Scientist: A phenylalanine sits on a helix at this site, beside a largely nonpolar stretch of strands. The target is an AMP-binding enzyme C-terminal domain-containing protein from Bradyrhizobium, and the design is a 63-residue minibinder.

The target sequence is MTQRMNYRSVTPAAGREKDVIVRGGSAISPIEIERALLSHPLVRDAAVFGAPDPVLGQRVAAVVQLEGGSDEAAIDNILGATREQLADYKVPELLVVVDAVPRNPLGEIDRHALAQLIFGIPAHQRLQ

The starting binder is SLSDEQILEYIGIYLILRYKRINEEEPEILLDRLREIIKSETDDEEFENEIVSIFEEALKENQ

Modelled complex:
């Protein structure tokens, strides 16, 4: 546990069916949308996930870290480019800029840290 | 503690309540879902009410 040395993973990327976003019965890959967002020169990092919706089941939400700081014009530019690459129902309906997408040493989203960033709630206090 | 999937659900509910303006669904359904998730984790009603109040404030800021 105290060792900082890391074994590299040899496991190939697996399918992410549990992470699939289901919007109005349509299955949407968050990885596909993340790749589209990351292809944009203003996007340094992105994380995509399903937001619960009472009618559709889920909607597409994204958090992005921008290159060179925050700008409202960058959001519109990014969404416009995404609409050129993706079918309309796959385009994020919620896109929020964050200072950084928190990740663990394996490159996975640190979801407690993301919650703390968005809510201001320390991830370790009351959720344990 | 919350599973990783439940935390993303929390984040998703917050973002809808705070930022969604188009074709708003009734916020009570989402707040009920939030309470269900918290209750799956703990019986602490004071904690539940504290978390719900944060989400209700997000909704208020959206209106």
């Amino acid at each position: 546990m105290t060792q900082r040395m890391n074994y590299r993973s040899v496991t190939p990327a697996a399918g992410r069916e549990k992470d699939v976003i289901v919007r109005g019965g349509s299955a949407i890959s968050p990885i596909e949308i993340e790749r589209a967002l990351l292809s944009h020169p203003l996007v340094r990092d992105a994380a995509v996930f399903g937001a619960p919706d009472p009618v559709l089941g889920q909607r597409v939400a994204a958090v992005v870290q921008l290159e060179g700081g925050s700008d409202e014009a960058a959001i519109d530019n990014i969404l416009g480019a995404t609409r050129e690459q993706l079918a309309d129902y796959k385009v994020p309906e919620l896109l929020v800029v964050v200072d950084a997408v928190p990740r663990n040493p394996l490159g996975e989203i640190d979801r407690h840290a993301l919650a703390q960033l968005i809510f201001g709630i320390p991830a370790h206090q009351r959720l344990q | 503690s919350l599973s990783d999937e439940q935390i993303l659900e929390y984040i998703g509910i917050y973002l809808i309540l705070r930022y969604k303006r188009i074709n708003e669904e009734e916020p009570e359904i989402l707040l009920d879902r939030l309470r269900e998730i918290i209750k799956s984790e703990t019986d602490d009603e004071e904690f539940e009410n504290e978390i719900v109040s944060i989400f209700e404030e997000a909704l208020k800021e959206n209106q």

Colleague: That phenylalanine is the target's F119. All the structures and effects here are computed from models of the interface, not measured. Each candidate carries one binder mutation and is compared with the reference, the best design so far.

Scientist: The binder's I16, in helix 1, rests against the target's A51. Should I expect I16R to boost binding?

Colleague: No, expect a decline. The candidate cannot be placed on the target with confidence. Arginine is probably too long and too polar for a spot facing a small nonpolar strand residue.

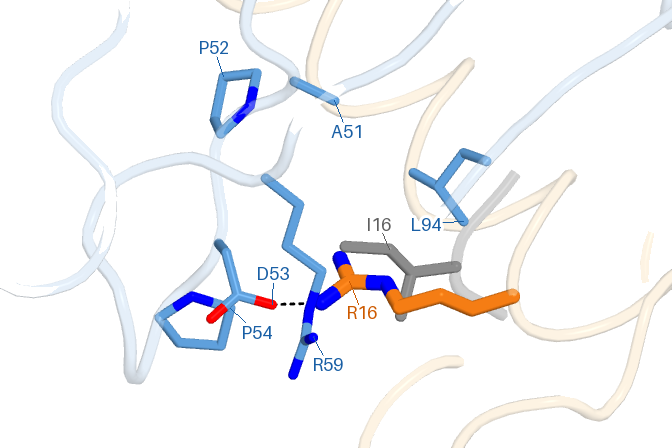
I16R near the target's A51, P52 and R59, with the old side chain gray, the new one orange and target residues blue. In every panel, a dashed line is a polar contact in that particular model; the text counts only contacts that most of the models share.

Scientist: E5, also in helix 1, only grazes the target's K18 and R111. True or false: the E5K candidate binds less tightly than the reference does.

Colleague: False; predicted binding is roughly equal. The lysine still grazes R111, while the binder's K20 loses contact with the target's R59. Position 5 seems too peripheral for its charge to matter much, and the reference stays.

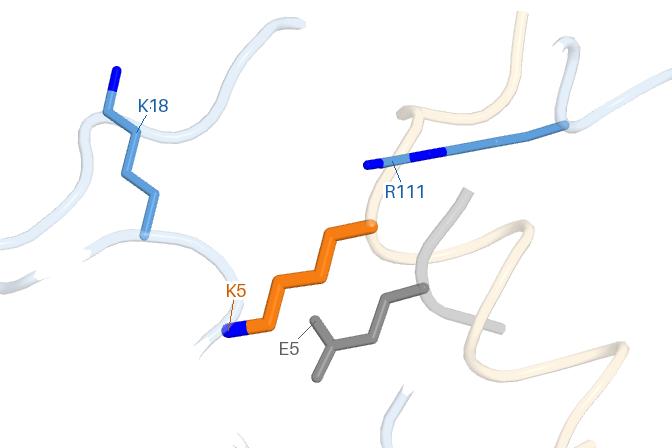
E5K beside the target's K18 and R111.

Scientist: E41, in helix 2, brushes the target's L127 and Q128. Does E41D compromise recognition of the target?

Colleague: Yes, recognition is predicted to suffer, and no reliable pose emerges. Such faint contacts don't explain that. Aspartate suits helices less well than glutamate does, so the cost may lie in the binder's own fold.

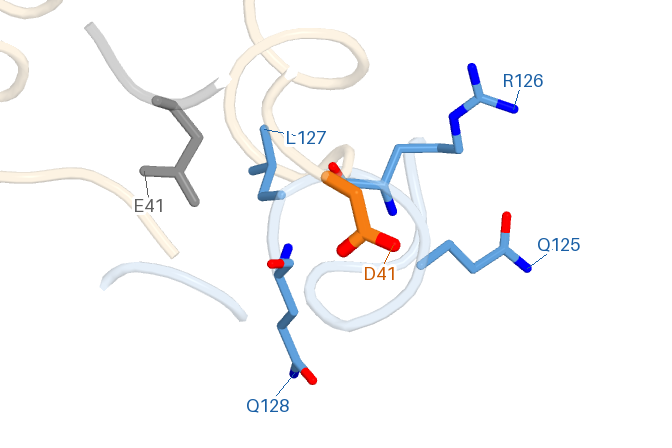
E41D laid onto the reference pose, near the target's R126, L127 and Q128.

Scientist: E9, in helix 1, lies against the target's P52. What's the binding verdict on E9L?

Colleague: Unfavorable: much weaker predicted binding, with no dependable placement. Leucine might seem a natural partner for a proline ring, but this position may need a polar or charged side chain.

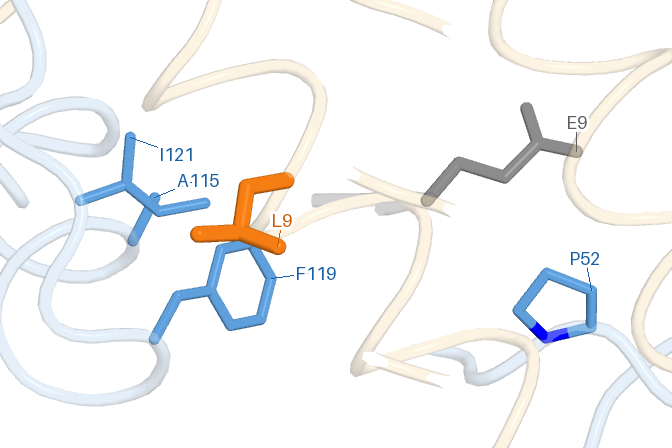
E9L laid onto the reference pose, with the target's P52, A115, F119 and I121.

Scientist: I7, in helix 1, contacts R111 and H112 on a target helix. What's the binding outcome of I7V?

Colleague: No meaningful change is predicted. Valine keeps both contacts, which may be enough. The pose shifts, though: the binder's D4 loses a backbone hydrogen bond to R111, and its F47 and E50 lose their packing and salt bridge with the target's R126. Isoleucine stays.

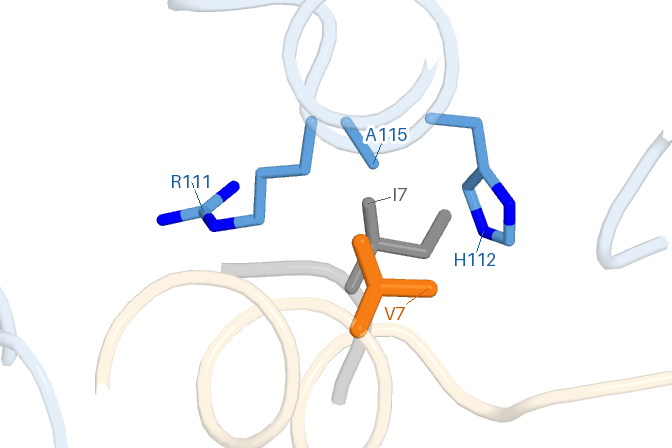
I7V against the target's R111, H112 and A115.

Scientist: Y10, in helix 1, leans on the target's F119 and L127. Say we engineer Y10M into the binder. Gain, loss, or no real change in binding?

Colleague: A large predicted gain, making this the new reference. Methionine touches the same two residues. The binder's I54 moves from the target's I121 to F119, and D4 loses its backbone hydrogen bond. A flexible nonpolar chain probably fits around F119 better than a rigid ring with a hydroxyl does.

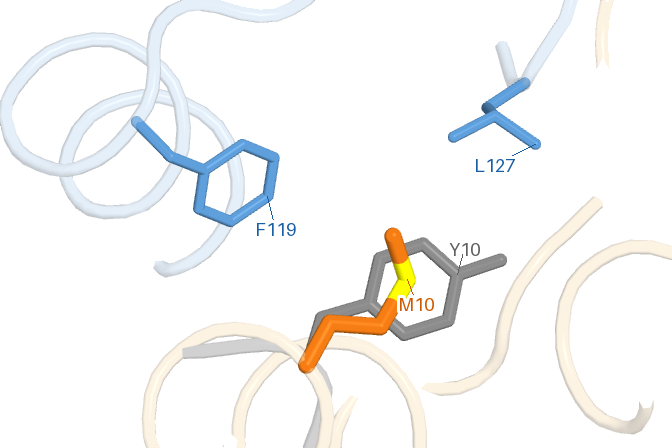
Y10M against the target's F119 and L127.

Scientist: Back to the binder's E9, which still meets the target's P52. Should I expect E9W to boost binding?

Colleague: No, expect a steep decline, again without a trustworthy pose. Two hydrophobic replacements of different sizes fare badly, which suggests that glutamate's polarity or charge matters. The P52 contact alone doesn't account for it.

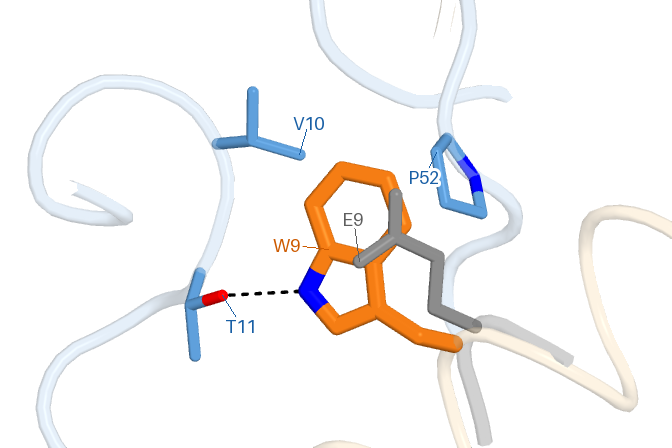
E9W with the target's V10, T11 and P52.

Scientist: E50, in helix 3, now just skims the target's P122. True or false: the E50R candidate binds less tightly than the reference does.

Colleague: False; modelled binding is about equal. Arginine makes only a glancing contact with the target's Q125, so reversing the charge seems to disturb little.

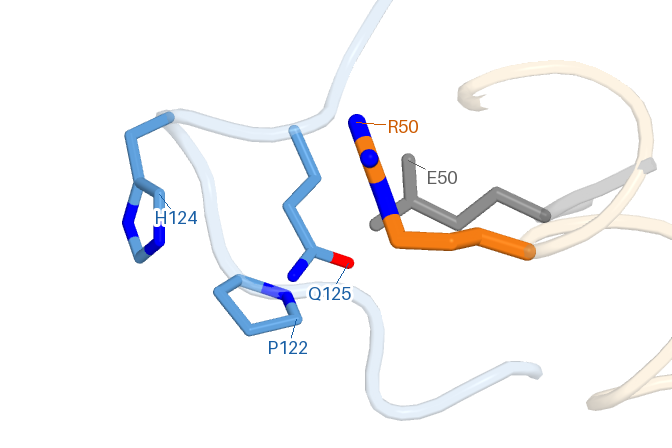
E50R near the target's P122, H124 and Q125.

Scientist: Take the same glutamate, with its faint P122 contact. Does E50S compromise recognition of the target?

Colleague: No, predicted recognition is unaffected. Serine also just reaches the target's Q125. Negative, positive and small polar side chains do equally well, probably because the position mostly faces solvent. Neither mutation is kept.

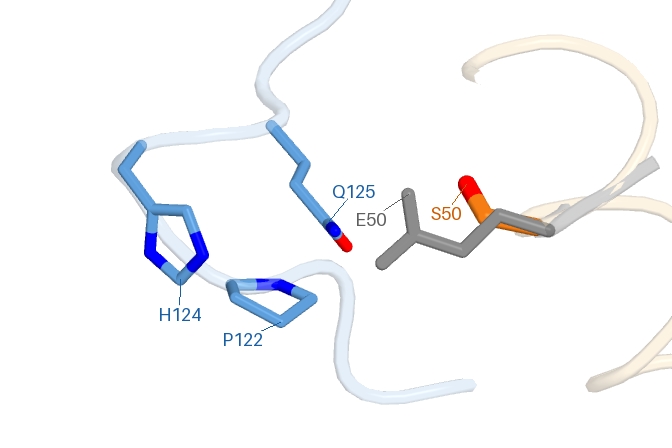
E50S near the target's P122, H124 and Q125.

Scientist: The binder's I16 still sits on the target's A51. What's the binding verdict on I16V?

Colleague: Favorable: stronger predicted binding, so I16V joins Y10M in the reference. Valine lightly touches the target's A51, P52 and L94, and D4 regains its backbone hydrogen bond to the target's R111. Together with the arginine result, this suggests a tight space that suits a small nonpolar residue.

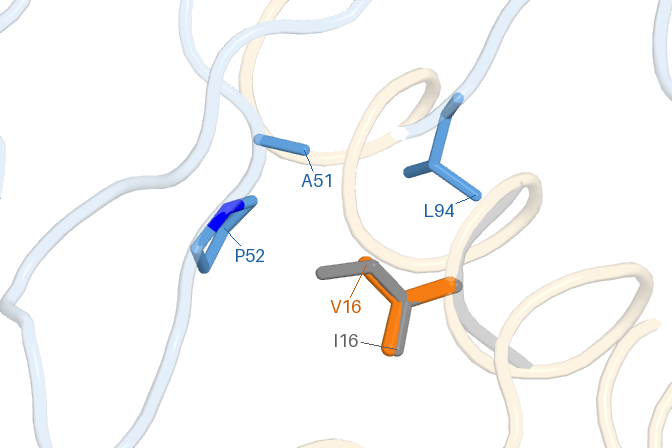
I16V beside the target's A51, P52 and L94.

Scientist: D4, early in helix 1, makes that hydrogen bond and also lies against R111. What's the binding outcome of D4V?

Colleague: A large predicted reduction. Valine still touches R111 but lacks the hydrogen bond. Other candidates lose that bond harmlessly, so the likelier cause is removing a negative charge that suits both the arginine and the start of a helix.

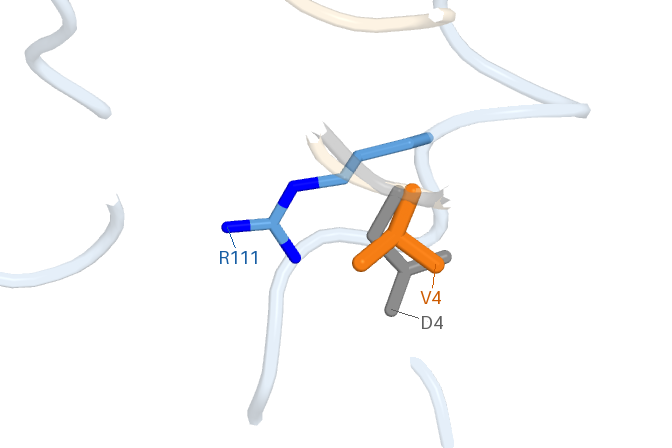
D4V beside the target's R111.

Scientist: L2, in the binder's opening loop, contacts the target's L127. Say we introduce L2F. Gain, loss, or no real change in binding?

Colleague: No real change is predicted, so leucine stays. Phenylalanine leaves L127 and grazes the target's H112. The D4 hydrogen bond goes, as do contacts from the binder's I11 and L30 to the target's I118 and P52, respectively. These appear dispensable, and a loop near the chain's end can probably adjust.

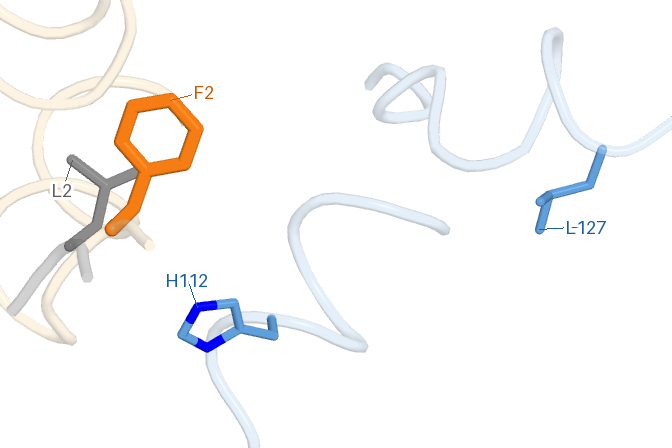
L2F with the target's H112 and L127.

Scientist: L15, in helix 1, nestles against the target's F49 and I118. Does L15F compromise recognition of the target?

Colleague: Yes, recognition is compromised in the prediction. The ring keeps both partners and adds the target's V63 and V96, while the binder's F47 reaches the target's Q125. But the binder loses D4's hydrogen bond, I11's contact with I118, and D44's salt bridge to the target's R126. The extra bulk may spoil the fit elsewhere.

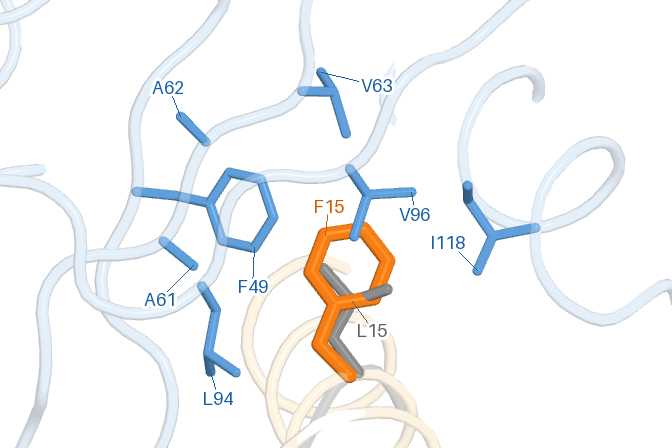
L15F among the target's F49, V63, V96 and I118.

Scientist: L30, in helix 2, covers the target's P52 and P54. What's the binding verdict on L30A?

Colleague: Favorable: computed binding is stronger, and L30A enters the reference. Alanine makes no lasting target contact. Elsewhere, the binder's I11 gains the target's F119, V16 settles on the target's A51, and L2 forms a backbone hydrogen bond to the target's H112. D4's hydrogen bond is lost, along with E9's contact with P52 and I11's with I118. Trimming the leucine probably lets helix 1 seat better.

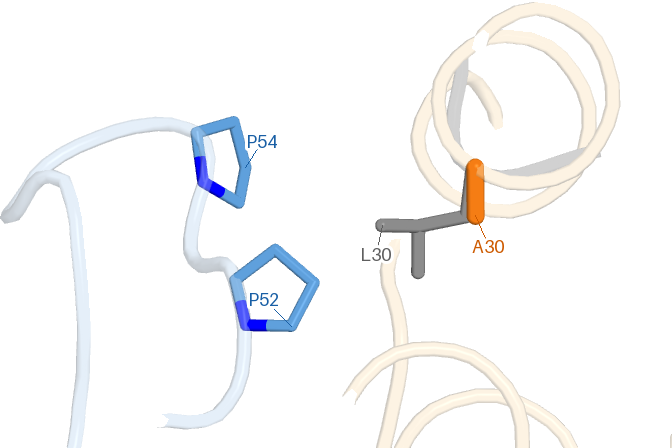
L30A near the target's P52 and P54.

Scientist: Y14, in helix 1, lies against the target's I118 and F119 and hydrogen bonds to the I118 backbone. What's the binding outcome of Y14M?

Colleague: A sharp predicted reduction. Methionine touches both residues but cannot make that bond. The binder's E9, L15 and F47 gain contacts, yet L2 loses its hydrogen bond and V16 leaves the target's A51 and P52. The swap that helps at position 10 hurts here, probably because this tyrosine's ring and hydroxyl anchor the helix.

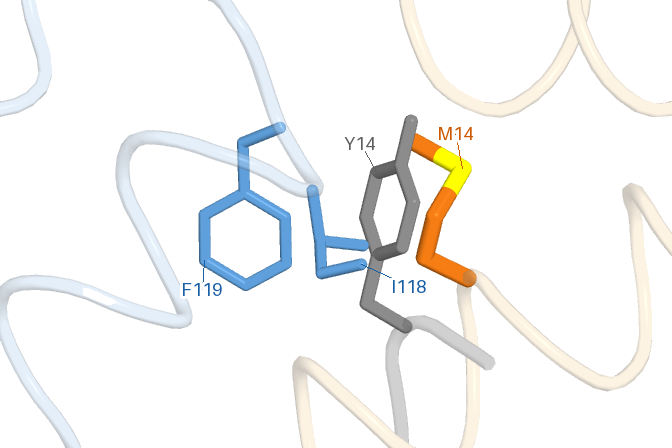
Y14M against the target's I118 and F119.

Scientist: In this reference, the binder's D4 touches the target's R111 and forms a salt bridge with it. Say we engineer in D4P. Gain, loss, or no real change?

Colleague: A heavy loss in predicted binding. Proline keeps the contact and has a backbone hydrogen bond to R111, but no salt bridge. The binder's L15 gains the target's I118, while L2's hydrogen bond and V16's packing disappear. As with valine, the missing negative charge is a plausible cause.

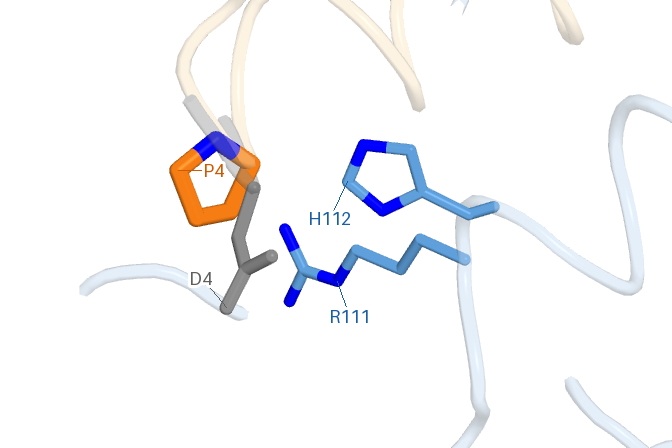
D4P beside the target's R111 and H112.

Scientist: The binder's I7 still meets the target's R111 and H112. Should I expect I7L to boost binding?

Colleague: No, expect a large decline. Leucine keeps both partners, but the pose shifts. The binder's E9 and L15 reach the target's P52 and L94, and its K20 forms a salt bridge with the target's E93, while L2's hydrogen bond and V16's packing are lost. Valine is tolerated in an earlier reference, so branching close to the backbone may be what fits here.

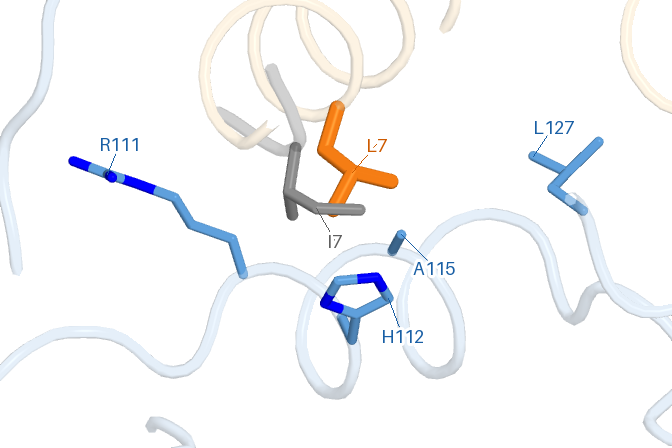
I7L with the target's R111, H112, A115 and L127.

Scientist: F55, in helix 3, presses against the target's F119. True or false: the F55L candidate binds less tightly than the reference does.

Colleague: True, it is predicted to bind far less tightly, and its pose is uncertain. Leucine probably cannot replace the contact between two aromatic rings, and it may also support the binder's core less well.

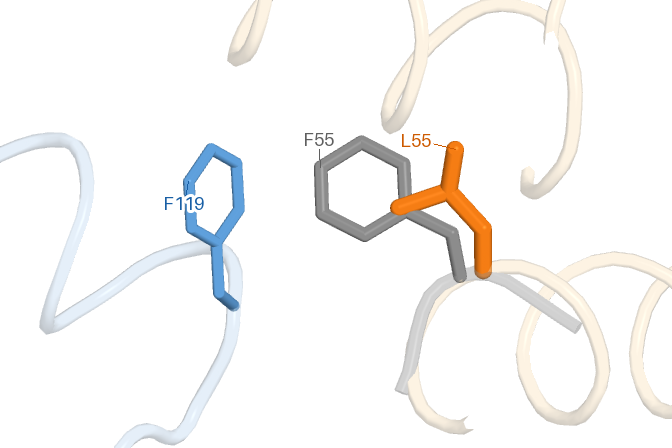
F55L laid onto the reference pose, beside the target's F119.

Scientist: Which design comes out best overall?

Colleague: The one carrying Y10M, I16V and L30A. Its predicted binding is far better than the starting design's, and its interface is modelled with confidence.

Its sequence is SLSDEQILEMIGIYLVLRYKRINEEEPEIALDRLREIIKSETDDEEFENEIVSIFEEALKENQ

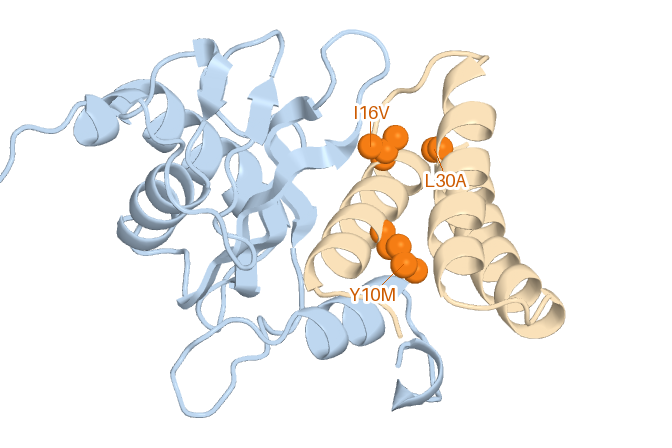
The whole final complex, with the target pale blue, the binder pale orange and the side chains from Y10M, I16V and L30A as orange spheres.

Scientist: So what does this target want from a binder?

Colleague: The predictions favor a nonpolar cluster around the target's F119, built from the binder's M10, I11, Y14, I54 and F55. They prefer flexible methionine at 10, an aromatic ring at 55, and tyrosine at 14 to reach the target's I118 backbone. Facing the target's R111 and H112, they favor aspartate at 4 and a beta-branched residue at 7. Near the target's A51, P52 and P54, small side chains do best: valine at 16 and alanine at 30.

Binder positions 2, 5 and 50 tolerate the replacements tried. The predictions argue against hydrophobic residues at 4 or 9, leucine at 7 or 55, methionine at 14, extra bulk at 15 or 16, and shortening E41. They favor a well-seated helix 1 over simply touching more of the target.